# Mutating an antibody Fv against a bacterial EIIB domain

The target is the PTS EIIB type-1 domain of the *Dickeya chrysanthemi* PTS system beta-glucoside-specific EIIBCA component.

Target sequence: MNYETLASEIRDGVGGQENIISVIHCATRLRFKLRDNTNANADALKNNPGIIMVVESGGQFQVVVGNQVADVYQALLSLDGMARFS

Starting Fv, numbered sequentially along each chain: VH: QVQLQQSGPRLVRPSQTLSLTCAISGDSISARSRVWSWIRQSPSRGLEWLGRTYFHRVWFNDYAVSVKSRITVNPDTSRNQFTLQLNSVTPEDTALYYCARDLVIGGVVKEVFAYWGQGTLVTVSS VL: QSALTQPASVSGSPGQSITISCTGTSSDIGEDAEVSWYQQHPDKAPKVLLYENDKRPSGVSSRFSGSKSGNTASLTISGLQAEDQADYHCSSTDEDDFPVFGGGTKLTVL

Predicted structure:
């Protein structure tokens, strides 16, 4: 799976760019602050082959992608309308 | 009902390998969104997370920096259990060891240990 | 050595409210990191009281409540009872998403 497809699926799975307040990453996880966590589709995300697991922590919605997280993050920011989250 | 049952020796000599087993009932070690950890507790260090294993297409491991060079956590799907190996032990590894699983709600991991084994006191001494 | 600082002991009388603090650095208890709390009676494994700062699992009394402000989390026990005498541990995650624990607080009910 290329990173742009996975990034698009993650953006949609967290409820689309309009549901995203901010996104950062750590060593393996994308860390989203969402406007409403109930707009996220956790079932779709946890069943995605490129996603290891979904974690909710400290008001963040986190998507664990593994060691390639920096590449996925850059692909995410490269999607239409997503550059503002950098 | 998820239960974690620990087994293993209580006395280990310095420089040897500490080996403990955590047997799982009421759940599957290879189920998605399950995180299986080893934690230890001592008077001088309190609770200390050591490492974890989890399955998504393949097995993943994360290890605490303090023990990373000496630790292995191995899943065993056929026995529905996971083991801790800690090499080259010293008396400072004397502790009460626990296995644990994270809380999961609606397929989402909540980063809190909801299920614990009964604990195994391991003494490292000559 | 713990990255999260808790008082070594606290005490209270039955019926009082007490608060246990848990303080870290921004890398341990950052503005977005969550804190969990565990109760541990002698010779027992820890039992989760709170996760996500203030959420109680099923079966945990509403006498236990939590809050977080900046790098400090607080566990409040209202209506203190004799069975609340135990050790209390806070937990969070570090920048690598690895669990970290506080040093623990011994609560004595007088």
């Amino acid at each position: 799976m290329n990173y742009e497809t996975l990034a698009s699926e993650i953006r949609d799975g967290v409820g689309g760019q309009e549901n995203i307040i901010s996104v950062i990453h750590c060593a393996t996880r994308l860390r989203f602050k969402l406007r409403d966590n109930t707009n996220a589709n956790a079932d779709a995300l946890k069943n995605n082959p490129g996603i290891i697991m979904v974690v909710e922590s400290g008001g963040q919605f986190q998507v664990v992608v593994g060691n390639q997280v920096a590449d996925v993050y850059q692909a995410l920011l490269s999607l239409d309308g997503m550059a503002r989250f950098s | 009902q998820v239960q974690l049952q620990q087994s293993g020796p209580r006395l280990v000599r310095p420089s040897q390998t500490l080996s403990l087993t955590c047997a799982i009932s009421g759940d599957s070690i290879s189920a998605r969104s399950r995180v299986w950890s080893w934690i230890r507790q001592s008077p001088s260090r309190g609770l200390e997370w050591l490492g974890r294993t989890y399955f998504h297409r393949v097995w993943f491991n994360d290890y605490a920096v303090s023990v990373k060079s000496r630790i292995t956590v191995n899943p065993d799907t056929s026995r529905n259990q996971f083991t801790l190996q800690l090499n080259s032990v010293t008396p400072e590894d004397t502790a009460l060891y626990y296995c644990a699983r994270d809380l999961v709600i609606g397929g989402v991991v909540k980063e809190v240990f909801a299920y614990w084994g009964q604990g195994t006191l391991v003494t490292v001494s000559s | 050595q713990s990255a999260l600082t808790q008082p070594a002991s606290v005490s209270g009388s039955p019926g009082q409210s007490i608060t246990i603090s848990c303080t870290g650095t921004s890398s341990d208890i950052g503005e977005d990191a969550e804190v969990s709390w565990y109760q541990q009676h002698p010779d027992k494994a820890p039992k989760v009281l709170l996760y996500e700062n203030d959420k109680r699992p099923s079966g945990v009394s509403s006498r236990f409540s939590g809050s977080k402000s900046g790098n400090t989390a607080s566990l409040t026990i209202s209506g203190l009872q004799a069975e609340d005498q135990a050790d209390y541990h806070c937990s969070s995650t570090d920048e690598d998403d690895f669990p970290v624990f506080g040093g623990g607080t011994k609560l004595t009910v007088l």

All structures and mutation effects here are computed predictions, not measurements.

## Heavy-chain G107A

What does adding a methyl group through G107A do? It brings a large predicted gain. Glycine only grazes target Lys46, whereas alanine rests against Ala42, Asp43 and Lys46 on a target helix. The methyl probably fills a small gap and may also steady CDR-H3. This mutant becomes the incumbent.

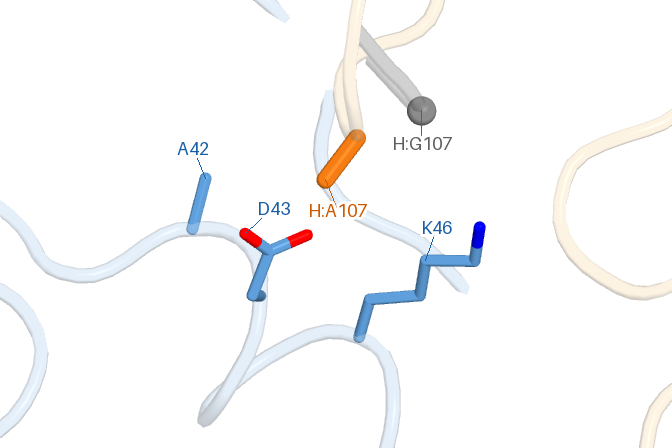
Heavy-chain G107A, with the old residue gray, the new one orange, and target Ala42, Asp43 and Lys46 blue. Throughout, dashed lines are the polar contacts of just the one model drawn; the discussion ignores those that don't recur across predictions.

## Heavy-chain F60Y, light-chain D32E and E34Q

How do the conservative F60Y, D32E and E34Q fare together? They come out far behind in the prediction. In the incumbent, heavy-chain Phe60 touches target Ile52, light-chain Asp32 forms a salt bridge with target Lys33, and light-chain Glu34 hydrogen-bonds to the target backbone at Gly58 and Gly59. The mutant cannot be placed reliably, so the cause is unclear.

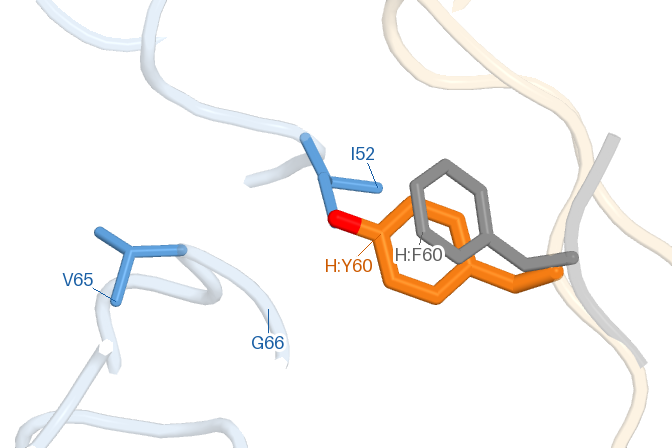
Heavy-chain F60Y, overlaid on the earlier pose near target Ile52, Val65 and Gly66.

## Heavy-chain R57L, F60Y and V108I

What if F60Y accompanies R57L and V108I instead? The trio is predicted to boost binding and joins the incumbent. Leu57 and Tyr60 keep their predecessors' contacts with target Pro49 and Ile52, respectively. Ile108 still meets target Glu56 but trades Val54 for Ala42 and Val55. Its extra carbon may help span helix and strand, though no mutation can be credited alone.

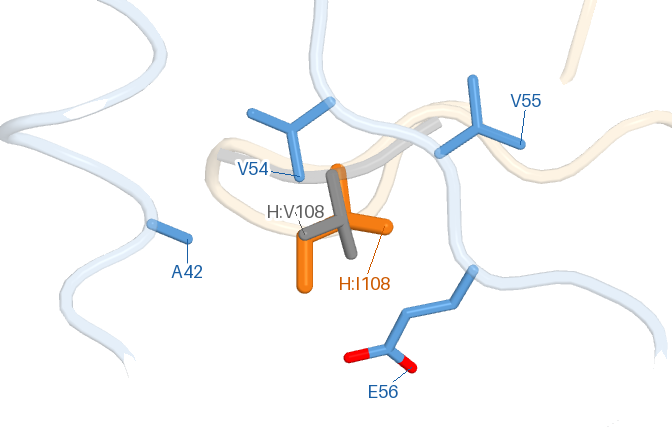
Heavy-chain V108I beside target Ala42, Val54, Val55 and Glu56.

## Heavy-chain V35T and Y60R, light-chain E52R

Where do V35T, Y60R and E52R lead? To a large predicted loss, with no dependable bound structure. Light-chain Arg52 could relieve repulsion from target Glu56. However, heavy-chain Val35 and Tyr60 cover target Met53 and Ile52, and more polar replacements plausibly suit that greasy patch poorly.

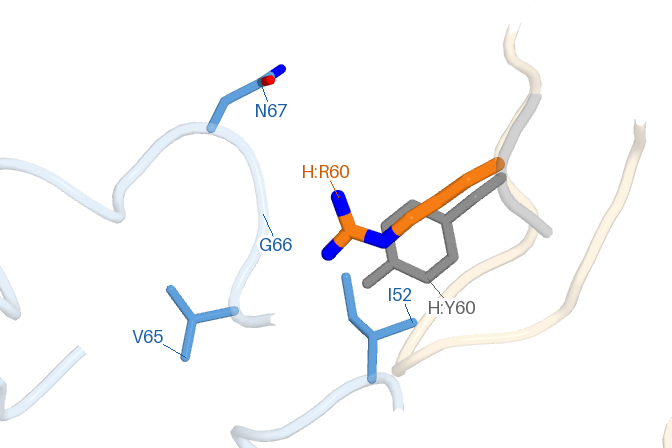
Heavy-chain Y60R, overlaid on the earlier pose near target Ile52, Val65, Gly66 and Asn67.

## Light-chain D28I

Does swapping charge for hydrocarbon with D28I matter? The mutant underperforms in silico. Neither residue makes lasting contact with the target, so the contacts do not explain the loss.

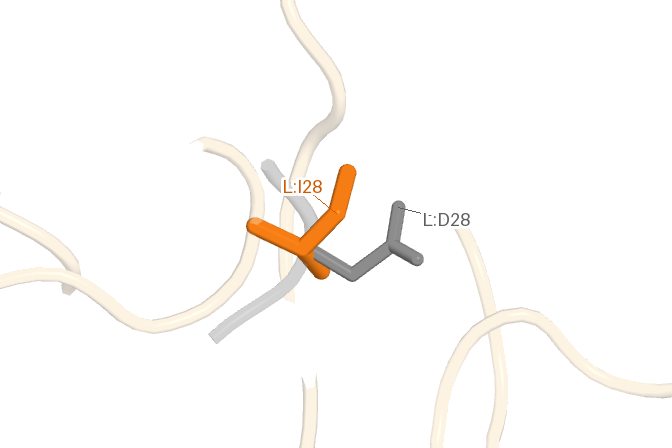
Light-chain D28I, with no target residue near enough to draw.

## Light-chain T93V and F98G

What happens with T93V and F98G in CDR-L3? The pair comes out far ahead in the prediction and is carried forward. Val93 just brushes target Ser57, and position 98 has no stable target contact before or after.

Elsewhere, heavy-chain Glu111 settles against target Ser57 as light-chain Glu34 leaves it. Heavy-chain His56 and Leu57 lose packing against target Ile51 and Pro49, respectively. The loops may be seating differently, but these small shifts do not clearly account for the gain.

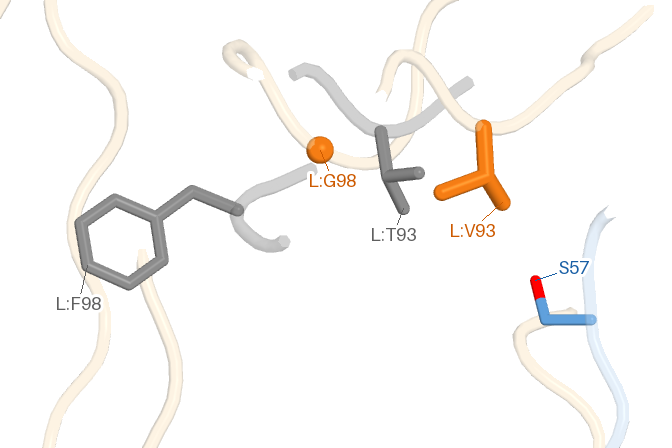
Light-chain T93V and F98G with target Ser57.

## Heavy-chain S33G, light-chain D32K and V93I

How does the charge reversal D32K do alongside S33G and V93I? The set is computed to be unfavorable. Light-chain position 32 loses its salt bridge to target Lys33 and its backbone hydrogen bond to Gly59, a plausible cause. Heavy-chain Gly33 also gives up faint contacts, while light-chain Ile93 still skims target Ser57.

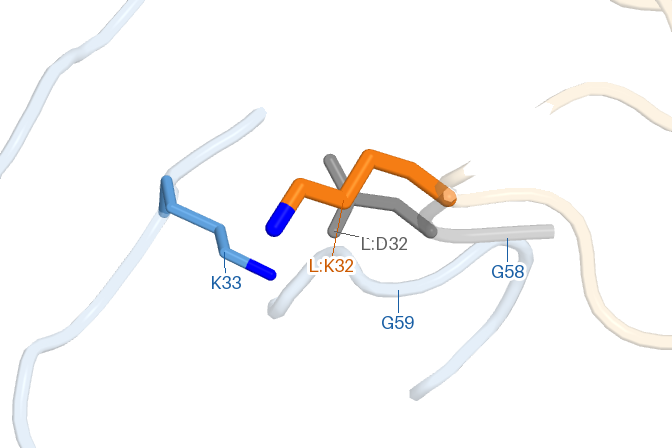
Light-chain D32K near target Lys33, Gly58 and Gly59.

## Heavy-chain R52Y

What comes of removing a positive charge with R52Y? It is predicted to diminish binding sharply, even though Arg52 sits near the like-charged target Arg29. Tyrosine finds no lasting partner, and heavy-chain Arg32 and His56 lose packing against target Lys46 and Pro49. Arg52 may therefore help position the surrounding loops.

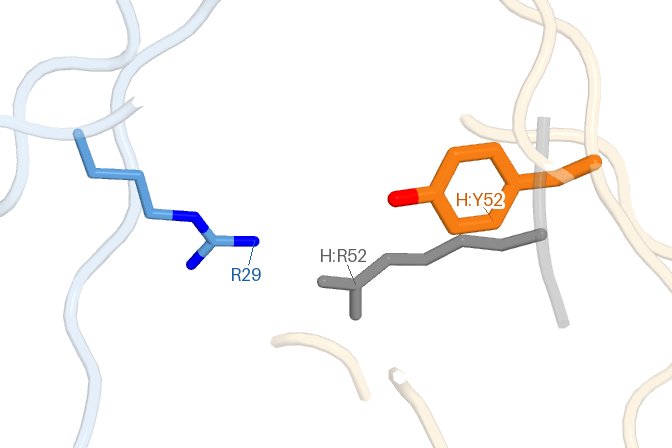
Heavy-chain R52Y near target Arg29.

## Heavy-chain K110N, light-chain E34Q

What about neutral amides, through K110N and E34Q? The result is a large predicted loss. The shorter Asn110 cannot keep lysine's salt bridge to target Glu56. Gln34 lies against target Gly58 and Gly59 but lacks glutamate's hydrogen bonds to their backbone. Either missing anchor could be responsible.

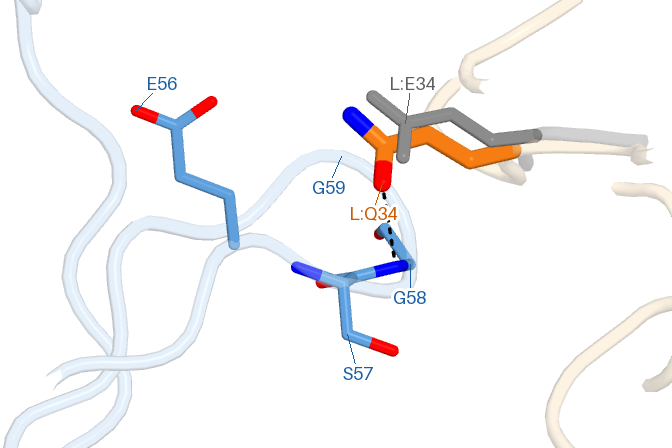
Light-chain E34Q beside target Glu56, Ser57, Gly58 and Gly59.

## Heavy-chain R34N and A107G

How does the reversion A107G fare with R34N? It falls behind in the prediction. Position 34 has no regular target contact either way, while Gly107 surrenders alanine's snug fit against the target helix. That agrees with the earlier G107A result, although R34N may contribute.

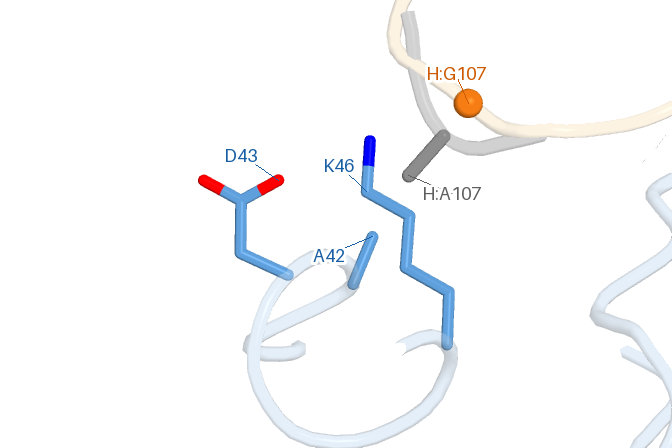
Heavy-chain A107G beside target Ala42, Asp43 and Lys46.

## Heavy-chain K110R, light-chain V93E

What follows from pairing K110R with V93E? The mutant underperforms badly in silico. Arg110 preserves the salt bridge to target Glu56, and Glu93 only glances off target Arg29. Placing a carboxylate without a firm partner may be costly, but the bulkier arginine cannot be cleared of blame.

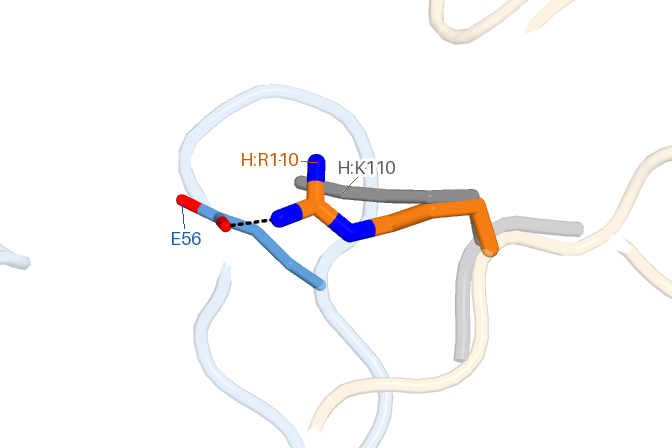
Heavy-chain K110R beside target Glu56.

## Heavy-chain Y60L and I108N

Which way do Y60L and I108N move the prediction? Far behind the incumbent, leaving the binding mode uncertain. Tyr60 had leaned on target Ile52, and Ile108 on target Ala42, Val55 and Glu56. Polar asparagine probably suits that largely nonpolar contact poorly, and leucine may lack the ring's reach.

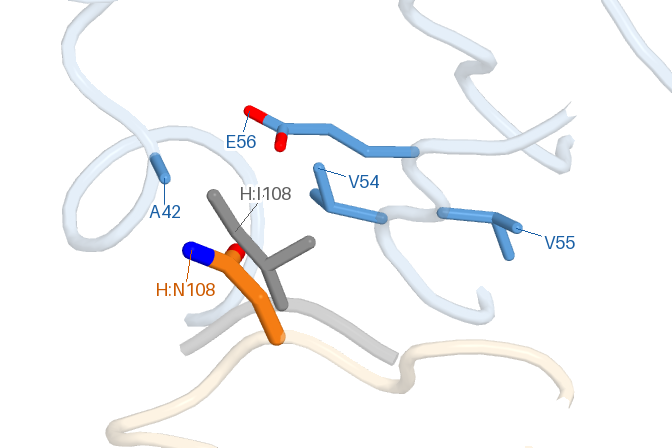
Heavy-chain I108N, overlaid on the earlier pose near target Ala42, Val54, Val55 and Glu56.

## Heavy-chain R52L and Y54R

What if R52L and Y54R shift an arginine along CDR-H2? This is computed to be strongly unfavorable. Leu52 does not engage the target, and Arg54 keeps tyrosine's contact with target Met53 but not Ile52. Both the thinner hydrophobic cover and the removal of Arg52 could matter.

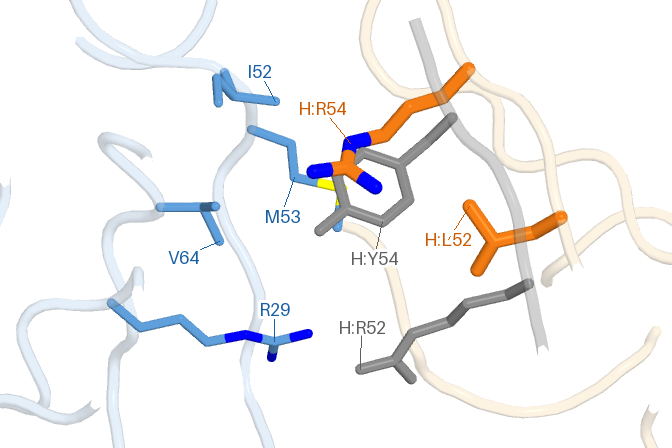
Heavy-chain R52L and Y54R with target Arg29, Ile52, Met53 and Val64.

## Heavy-chain H56F, V109D and E111H

How do H56F, V109D and E111H play out? They give a large predicted loss and no trustworthy pose. Phenylalanine cannot reproduce His56's hydrogen bonds to the target backbone at Pro49 and Ile51. Histidine cannot replace Glu111's salt bridge to target Arg29, and Asp109 would put charge against target Val55. Any of these might be decisive.

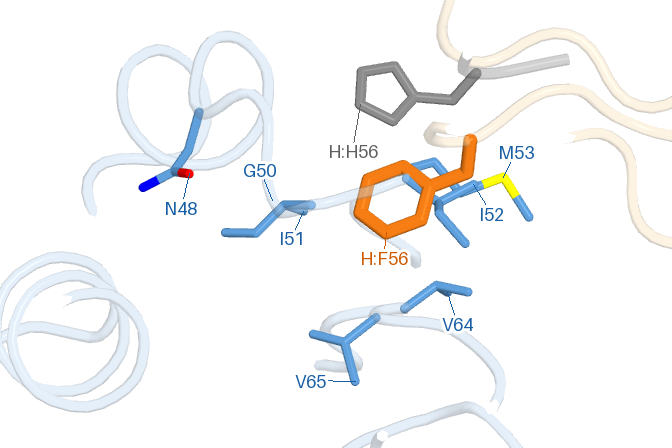
Heavy-chain H56F, overlaid on the earlier pose near target residues including Gly50, Ile51 and Ile52.

## Light-chain E95R

Does the charge reversal E95R register? The prediction is essentially unchanged, and the incumbent stays. Glu95 lies against target Arg31 without a salt bridge, and arginine makes only a fleeting contact there, suggesting this position contributes little.

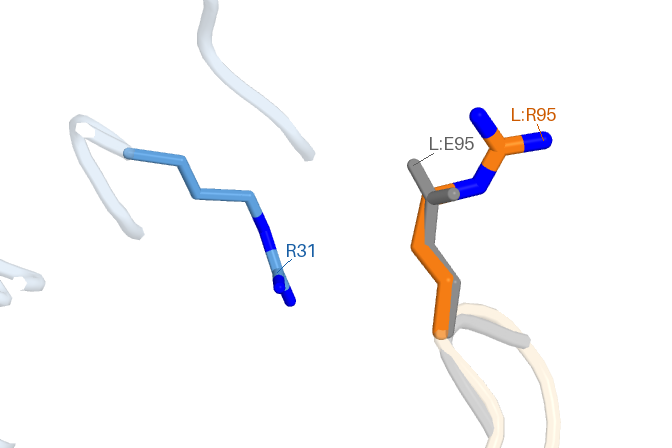
Light-chain E95R near target Arg31.

## Heavy-chain R52W and V109Q

What do R52W and V109Q do together? They are predicted to diminish binding greatly, and no convincing complex emerges. Val109 pairs its backbone with target Val54 and Glu56 while touching Val55. Glutamine could make those backbone bonds but favors a strand shape less than valine does. Losing Arg52 may also be enough.

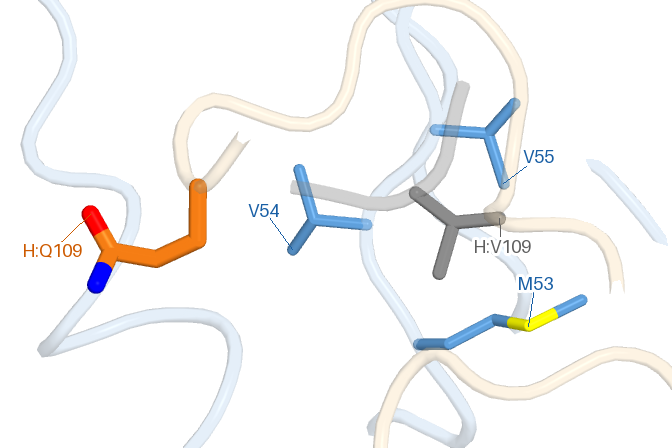
Heavy-chain V109Q, overlaid on the earlier pose near target Met53, Val54 and Val55.

## What the target wants

The best design carries heavy-chain R57L, F60Y, G107A and V108I with light-chain T93V and F98G, and far outperforms the start in silico.

Its sequence: VH: QVQLQQSGPRLVRPSQTLSLTCAISGDSISARSRVWSWIRQSPSRGLEWLGRTYFHLVWYNDYAVSVKSRITVNPDTSRNQFTLQLNSVTPEDTALYYCARDLVIGAIVKEVFAYWGQGTLVTVSS VL: QSALTQPASVSGSPGQSITISCTGTSSDIGEDAEVSWYQQHPDKAPKVLLYENDKRPSGVSSRFSGSKSGNTASLTISGLQAEDQADYHCSSVDEDDGPVFGGGTKLTVL

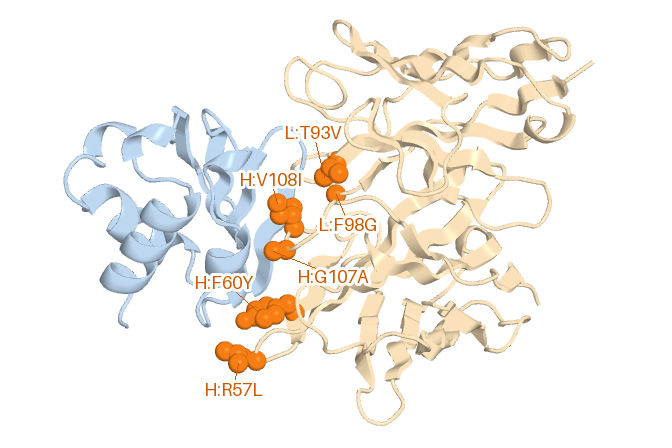
The final complex, with the target pale blue, the binder pale orange and changed side chains as orange spheres.

The predictions favor a CDR-H3 fitted along the target's Val54 to Ser57 strand and the neighboring helix. Heavy-chain Ala107 has the clearest individual support. It is followed by nonpolar, branched Ile108 and Val109, then Lys110 and Glu111 to complement target Glu56 and Arg29.

Around target Ile52 and Met53, the favored heavy chain has Val35, aromatic rings at 54 and 60, and a hydrogen-bonding His56. The favored light chain offers acidic Asp32 to target Lys33 and Glu34 to the target's Gly58 and Gly59 backbone, with Val93 and Gly98 supported only as a pair.

The predictions argue against combinations that make the hydrophobic contacts polar or remove the charged anchors. They also favor keeping heavy-chain Arg52 and light-chain Asp28, even though their contacts make them look expendable.